# A nanobody against a Micromonosporaceae carrier domain-containing protein

Sequence of the target, a carrier domain-containing protein from Micromonosporaceae: MDNAFDESTGYAIIAAMAPHPLPRIGAETHLRDDLMFDSIRLIELAIALERQFLLPSLDLNESTDLTTAGDVLNLVRQQLKTGGGA

Sequence of the starting nanobody: QVQLVESGGALVQPGGSLRLSCAASGFTSSGSAMSWYRQAPGKEREWVAAIILGTGVTSYEDSVKGRFTISRDDARNTVYLQMNSLKPEDTAVYYCARVELRGGELYDYWGQGTQVTVSS

Predicted structure:
């Protein structure tokens, strides 16, 4: 089936859940420093992304290299490549 | 032309209920998310709840969990916020918000706001 990654939906989810919304968000936008996500809100974000993209598990707090919205969506893209196993 | 229109705000007594509506038009909607924010006088705007329009997944700020429910009516392109057990601290202007990514840029869309007042 056609399960193409919808990046615009991913950014919309990040923006819709941002504790501090910004008028412009891009791949370089920092989740913690710009949008003011904390560890609890990142867990909530992960759950929303898991359900949206039918992923088994996202671990946004385990990787210290996940600092931007782009980093999160790259992780989602990679999980879709490996998790799609069908 | 995209547009968000909130309605349903009113004056209610503590313990009362209200349902807010956010009617959307002009969006290419598939896979989008919508959120509610509120702003009390003299305070910063704060996030209240979100719904993922593609899946119906919801998330809530802790102080409203169990009292507020966000939902969607696909046929009317409308999102609702059912508010139960209202408290004076819920008094605020409530805004619905939606973000779309176009050509690598996010465009924020906000409604005009609807006033909710909870007082005895």
């Amino acid at each position: 089936m056609d399960n193409a990654f919808d990046e615009s939906t991913g950014y919309a989810i990040i923006a819709a859940m941002a504790p501090h919304p910004l008028p412009r968000i891009g791949a370089e936008t920092h989740l913690r420093d710009d949008l003011m996500f904390d560890s609890i809100r990142l867990i909530e974000l992960a759950i929303a992304l898991e359900r949206q993209f039918l992923l088994p598990s996202l671990d946004l707090n385990e990787s210290t290299d996940l600092t931007t919205a782009g980093d999160v969506l790259n992780l989602v893209r990679q999980q879709l490549k490996t998790g799609g196993g069908a | 032309q995209v547009q968000l229109v909130e309605s349903g705000g009113a004056l209610v007594q503590p313990g009362g209920s209200l349902r807010l509506s956010c009617a959307a038009s002009g969006f290419t909607s598939s896979g989008s998310a919508m959120s509610w924010y509120r702003q009390a006088p003299g305070k910063e705007r704060e996030w209240v709840a979100a719904i993922i329009l593609g899946t119906g997944v919801t998330s809530y700020e802790d102080s409203v969990k169990g009292r507020f429910t966000i939902s969607r009516d696909d046929a009317r392109n409308t999102v609702y916020l059912q508010m139960n057990s209202l408290k004076p601290e819920d008094t605020a202007v409530y805004y619905c918000a939606r973000v779309e990514l176009r050509g690598g840029e996010l465009y924020d869309y906000w409604g005009q706001g609807t006033q909710v007042t909870v007082s005895s």

The site on the target comprised a helical stretch from Ser8 to Met17, a loop from Ala18 to Ile25, and a more polar helical face from Arg41 to Gln52. The nanobody's CDR1 lay against the first helix, CDR2 spanned both helices, and CDR3 reached from the first helix to the loop. Its framework contributed Tyr37, Trp47 and Trp110. Residues are numbered sequentially along each chain, without an antibody numbering scheme.

All structures and binding effects described here were computed, not measured. Each variant was compared with the baseline, meaning the best design up to that point.

(1) The variant with Ala33 to Met, in CDR1, showed poorer predicted binding. The alanine had only grazed target Ala12 and Ala16, and with methionine the nanobody could not be placed reliably. A light contact need not mean spare room: the helix probably lay too close for a long side chain.

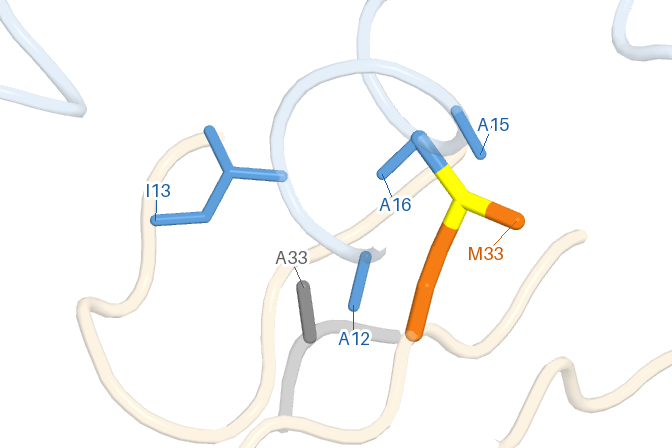
Ala33 to Met, with the old side chain in gray, the new one in orange, and target Ala12, Ile13, Ala15 and Ala16 in blue. Each close-up shows one of several predicted models, with close polar atoms joined by dashes; only those that persist from model to model count as bonds in the text.

(2) Engineered into the baseline, the change of Gly31 to Leu was predicted to loosen binding. This CDR1 glycine had brushed target Thr9, whereas the variant had no dependable binding arrangement. Leucine may have been too bulky for this edge of the site.

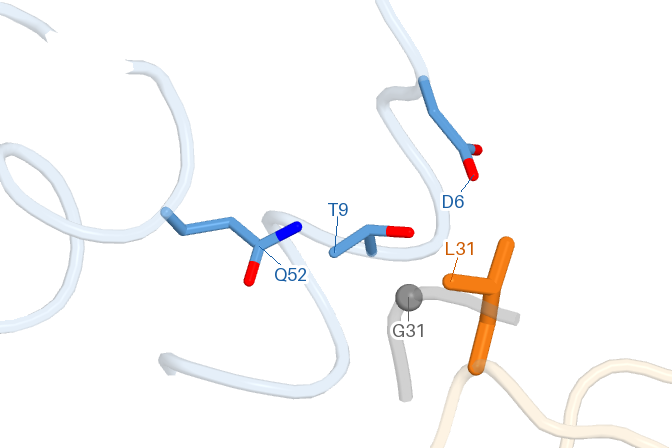
Gly31 to Leu, beside target Asp6, Thr9 and Gln52.

(3) Judged against the baseline, Ser59 to Arg in CDR2 diminished predicted binding. The serine had made slight contact with target Met17 and Glu44. Arginine might in principle have paired with that glutamate, but no convincing complex emerged. Its length, or repulsion from nearby target Arg51, may have outweighed any attraction.

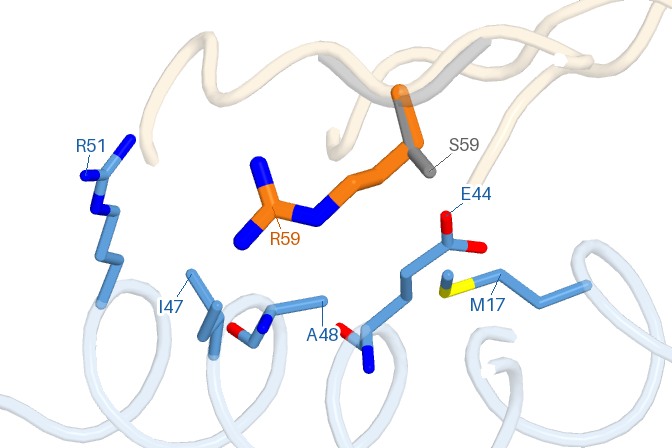
Ser59 to Arg, overlaid on the baseline pose near target Met17, Glu44 and Arg51.

(4) The Gly31 to Thr variant showed essentially unchanged binding in the model. Threonine kept the faint contact with target Thr9 and added an equally faint one with Asp6. The position evidently could take a small polar side chain, though without benefit, and glycine was retained.

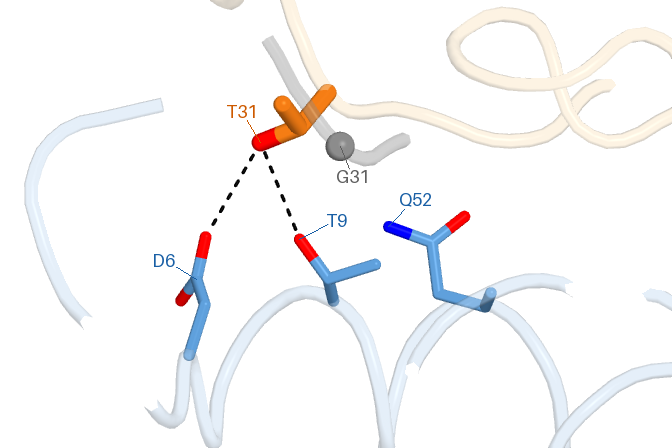
Gly31 to Thr, beside target Asp6, Thr9 and Gln52.

(5) Introduced into the baseline, Ser30 to Tyr roughly preserved predicted binding. Neither residue at this CDR1 position made a lasting contact with the target, which probably explains why a large ring mattered so little. Elsewhere, nanobody Ala50 came to rest against target Ala16. The change was not kept.

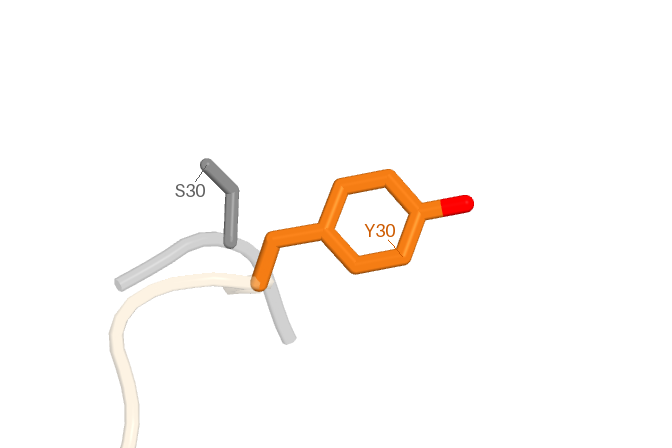
Ser30 to Tyr, with no target residue near enough to be drawn.

(6) Relative to the baseline, Ile52 to Arg in CDR2 conferred weaker predicted binding. Isoleucine had packed against target Ile13, and the arginine variant found no well-defined position on the target. The likely cost was placing a long, charged group where aliphatic side chains had met.

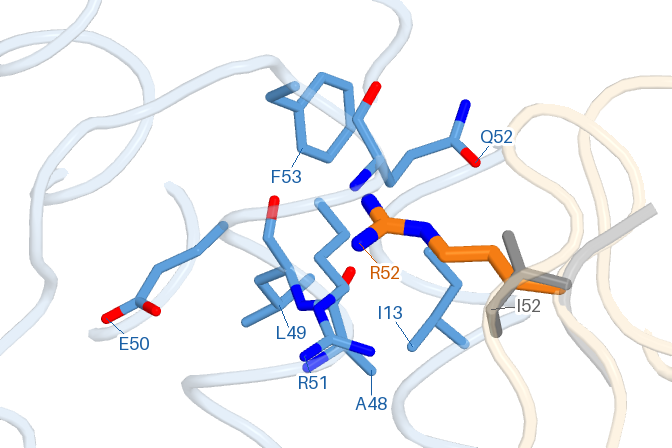
Ile52 to Arg, overlaid on the baseline pose near target Ile13 and Ala48 through Phe53.

(7) The Ser35 to Val variant showed about the same computed binding. This CDR1 serine had both packed against target Ala16 and hydrogen-bonded to its backbone. Valine kept only the packing, while nanobody Leu106 gained contact with target Ala15. Added nonpolar contact may have offset the lost bond. Serine stayed in the baseline.

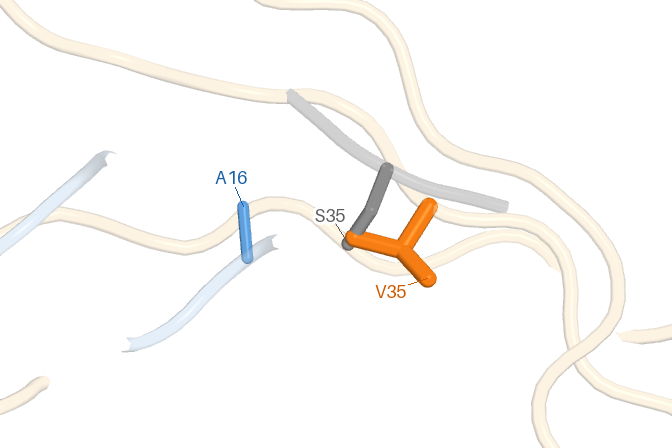
Ser35 to Val, next to target Ala16.

(8) Built into the baseline, Ala33 to Phe loosened modelled binding. The light contacts with target Ala12 and Ala16 gave way to an uncertain complex. A rigid ring thus fared like the flexible methionine, suggesting that size was the shared difficulty.

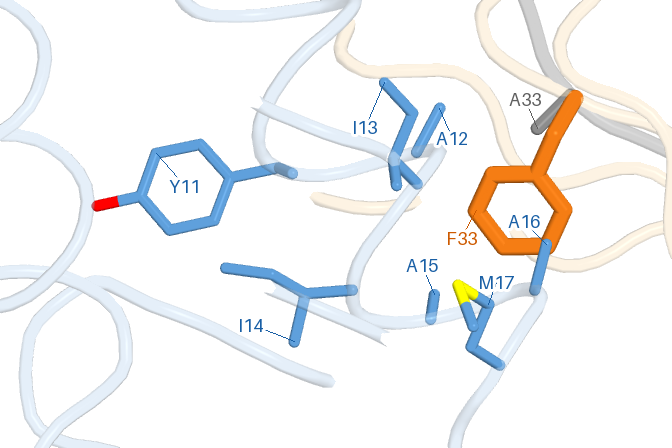
Ala33 to Phe, overlaid on the baseline pose along target Tyr11 through Met17.

(9) Compared with the baseline, Leu106 to Trp in CDR3 reduced predicted binding. Leucine had lain against target Tyr11 and Ile25, bridging the first helix and the loop. With tryptophan no reliable placement was found, probably because the indole did not fit between them.

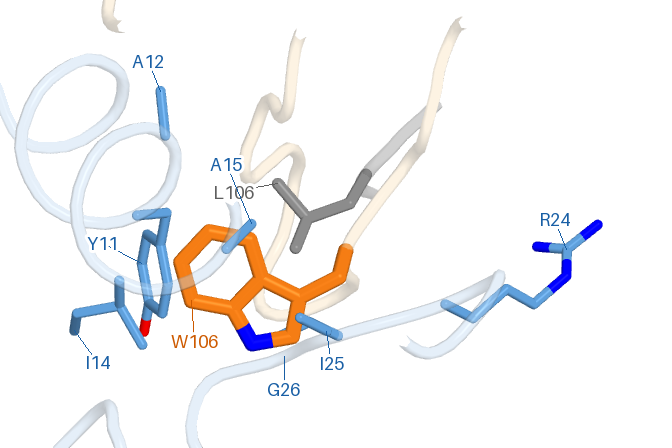
Leu106 to Trp, overlaid on the baseline pose near target Tyr11, Ala15, Arg24 and Ile25.

(10) The Leu106 to Thr variant showed better predicted binding and replaced the starting design as the baseline. Threonine kept the packing against target Tyr11 and Ile25, added Ala15, and hydrogen-bonded to the Ile25 backbone. Nanobody Ser59 and Leu101 also gained packing against target Met17 and Ala12, respectively. With both a methyl and a hydroxyl, threonine appeared to suit a spot where nonpolar side chains bordered an accessible loop backbone.

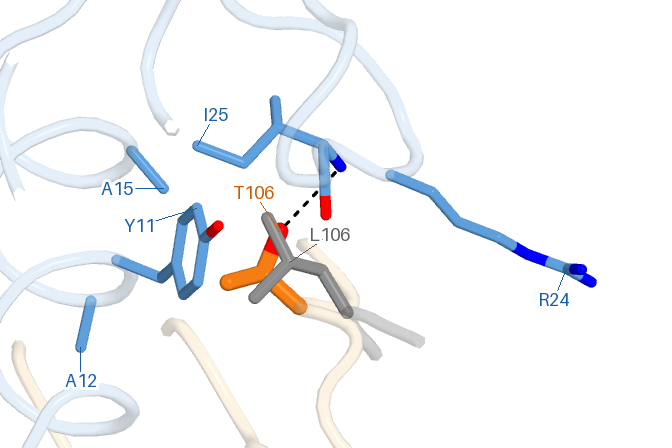
Leu106 to Thr, among target Tyr11, Ala12, Ala15, Arg24 and Ile25.

(11) Engineered into this baseline, Val57 to His in CDR2 tightened predicted binding and was carried forward. Valine had rested against target Arg51, while histidine reached Ala48 as well. Nearby, nanobody Ser59 exchanged its packing against target Met17 for a hydrogen bond to Glu44, and nanobody Thr55 lost a hydrogen bond to target Gln52. The flat, polar ring plausibly covered this charged helical face better, although the neighbouring rearrangement may also have contributed.

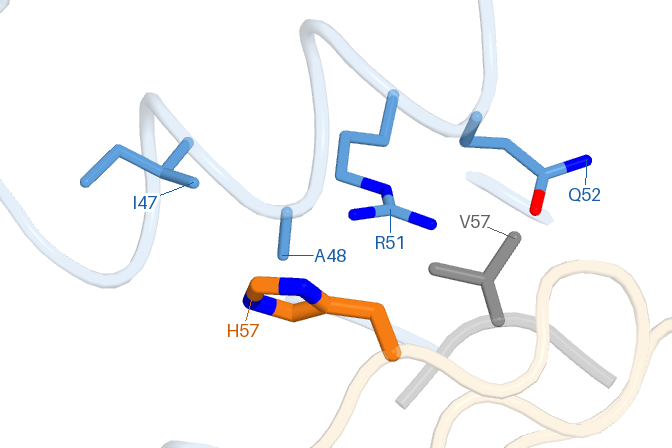
Val57 to His, facing target Ile47, Ala48, Arg51 and Gln52.

(12) Judged against the baseline, now carrying Thr106 and His57, Thr106 to Ser diminished computed binding. Threonine had packed against target Tyr11 and Ile25 and bonded to the Ile25 backbone through both its side chain and its main chain. Serine only skimmed these residues and their neighbours. An unfavourable approach of nanobody Asp62 to target Glu44 also disappeared, but did not compensate. Since serine retains the hydroxyl, threonine's methyl probably supplied packing and held the polar groups in position.

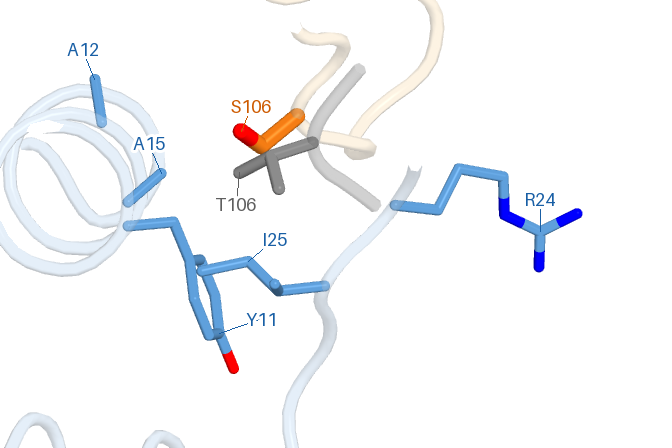
Thr106 to Ser, among target Tyr11, Ala12, Ala15, Arg24 and Ile25.

(13) The Ile52 to Arg variant, made this time from the current baseline, showed far poorer predicted binding. Packing against target Ile13 was again replaced by an ill-defined complex. The gains at nanobody positions 57 and 106 apparently did nothing to make this hydrophobic contact tolerant of arginine.

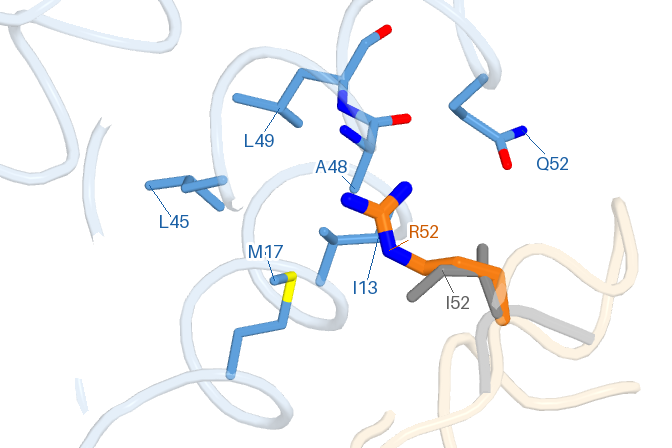
Ile52 to Arg, overlaid on the baseline pose near target Ile13, Met17, Leu45 and Leu49.

(14) Introduced into the same baseline, Ala33 to Met greatly loosened predicted binding. As before, alanine had lightly touched target Ala12 and Ala16, and methionine left no credible bound arrangement. The repetition strengthened the inference that a small residue here let the helix approach closely.

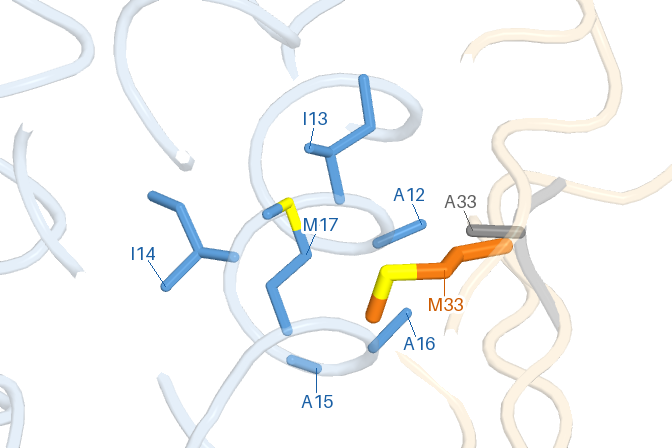
Ala33 to Met, overlaid on the baseline pose along target Ala12 through Met17.

(15) Set against the baseline, Thr106 to Asp conferred much weaker modelled binding. Threonine had engaged target Tyr11 and Ile25, but the aspartate variant could not be positioned with confidence. A carboxylate cannot donate a hydrogen bond as a hydroxyl does and is costly to remove from water, so it was probably a poor match for this partly nonpolar recess.

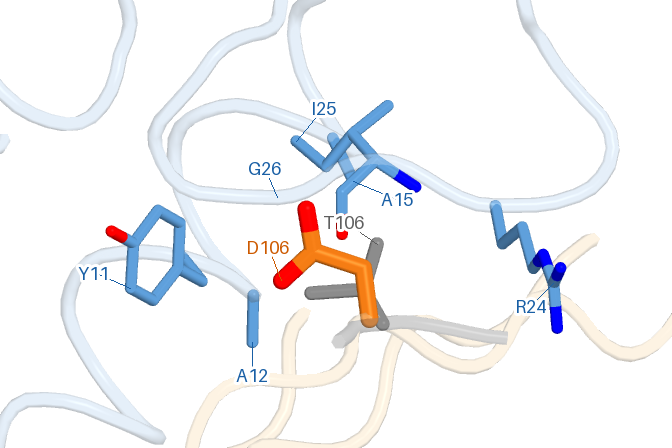
Thr106 to Asp, overlaid on the baseline pose near target Tyr11, Ala15, Arg24 and Ile25.

(16) The variant with Asp108 to Leu, in CDR3, showed better predicted binding and became the baseline. Aspartate had contributed only a main-chain hydrogen bond to the backbone of target Pro23. Leucine preserved that bond and also packed against target Pro21 and Pro23. Proline rings offer nonpolar surface, which an aliphatic side chain presumably used better than a charged one.

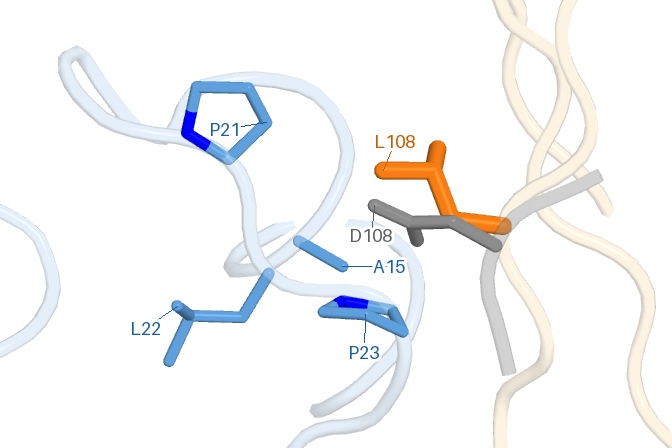
Asp108 to Leu, beside target Ala15, Pro21, Leu22 and Pro23.

(17) Built into that baseline, Leu101 to Phe in CDR3 left predicted binding about the same. Leucine had lain against target Ser8, and phenylalanine extended the contact to Tyr11. The contacts did not explain why the extra packing brought no gain. Leucine was retained.

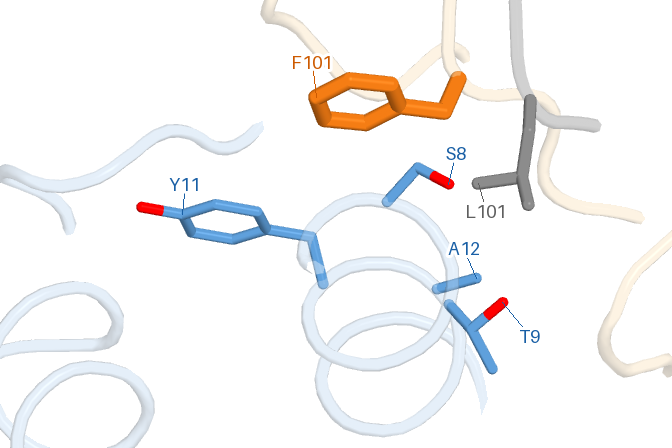
Leu101 to Phe, near target Ser8, Thr9, Tyr11 and Ala12.

The best design of the series combined Val57 to His, Leu106 to Thr and Asp108 to Leu. Its predicted binding was far better than that of the starting nanobody, and its interface was modelled with moderate confidence.

Sequence of this design: QVQLVESGGALVQPGGSLRLSCAASGFTSSGSAMSWYRQAPGKEREWVAAIILGTGHTSYEDSVKGRFTISRDDARNTVYLQMNSLKPEDTAVYYCARVELRGGETYLYWGQGTQVTVSS

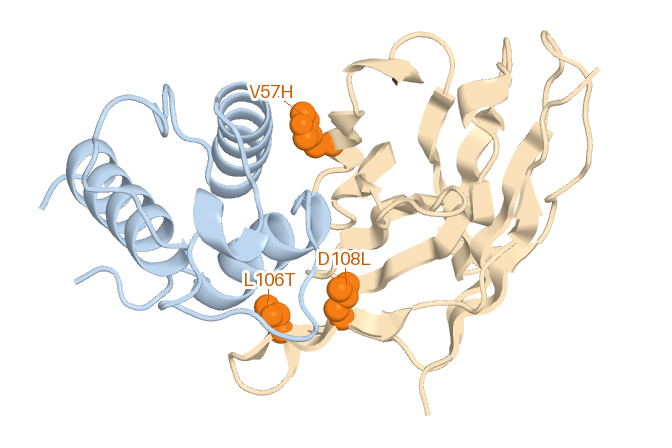
The whole final complex, with the target in pale blue, the nanobody in pale orange, and the side chains that differ from the start as orange spheres.

Along the target's first helix, the predictions favoured a close fit. In the final model, nanobody Val99 covered target Ala12, Ala15 and Ala16, nanobody Ile52 met target Ile13, and nanobody Leu101 met target Ser8. The nanobody's Ser35 and Trp47 hydrogen-bonded to the backbone of target Ala16, although valine had served about as well at position 35.

Along the loop, they favoured backbone hydrogen bonds combined with nonpolar packing. Threonine was the best residue tried at nanobody position 106, bonding to target Ile25 while resting against Tyr11. A hydrophobic leucine at position 108 joined the nanobody's Tyr37 and Trp110 around target Pro21, and nanobody Tyr107 lay against target Arg24. On the other helical face, polar partners were favoured: nanobody His57 packed against and hydrogen-bonded to target Arg51, while target Glu44 formed a hydrogen bond with nanobody Ser59 and a salt bridge with nanobody Lys65.

On the nanobody, the predictions argued against large side chains at position 33, leucine at 31, and arginine at 52 or 59. Position 106 was particularly selective, disfavouring the bulk of tryptophan, the charge of aspartate and even the loss of threonine's methyl group.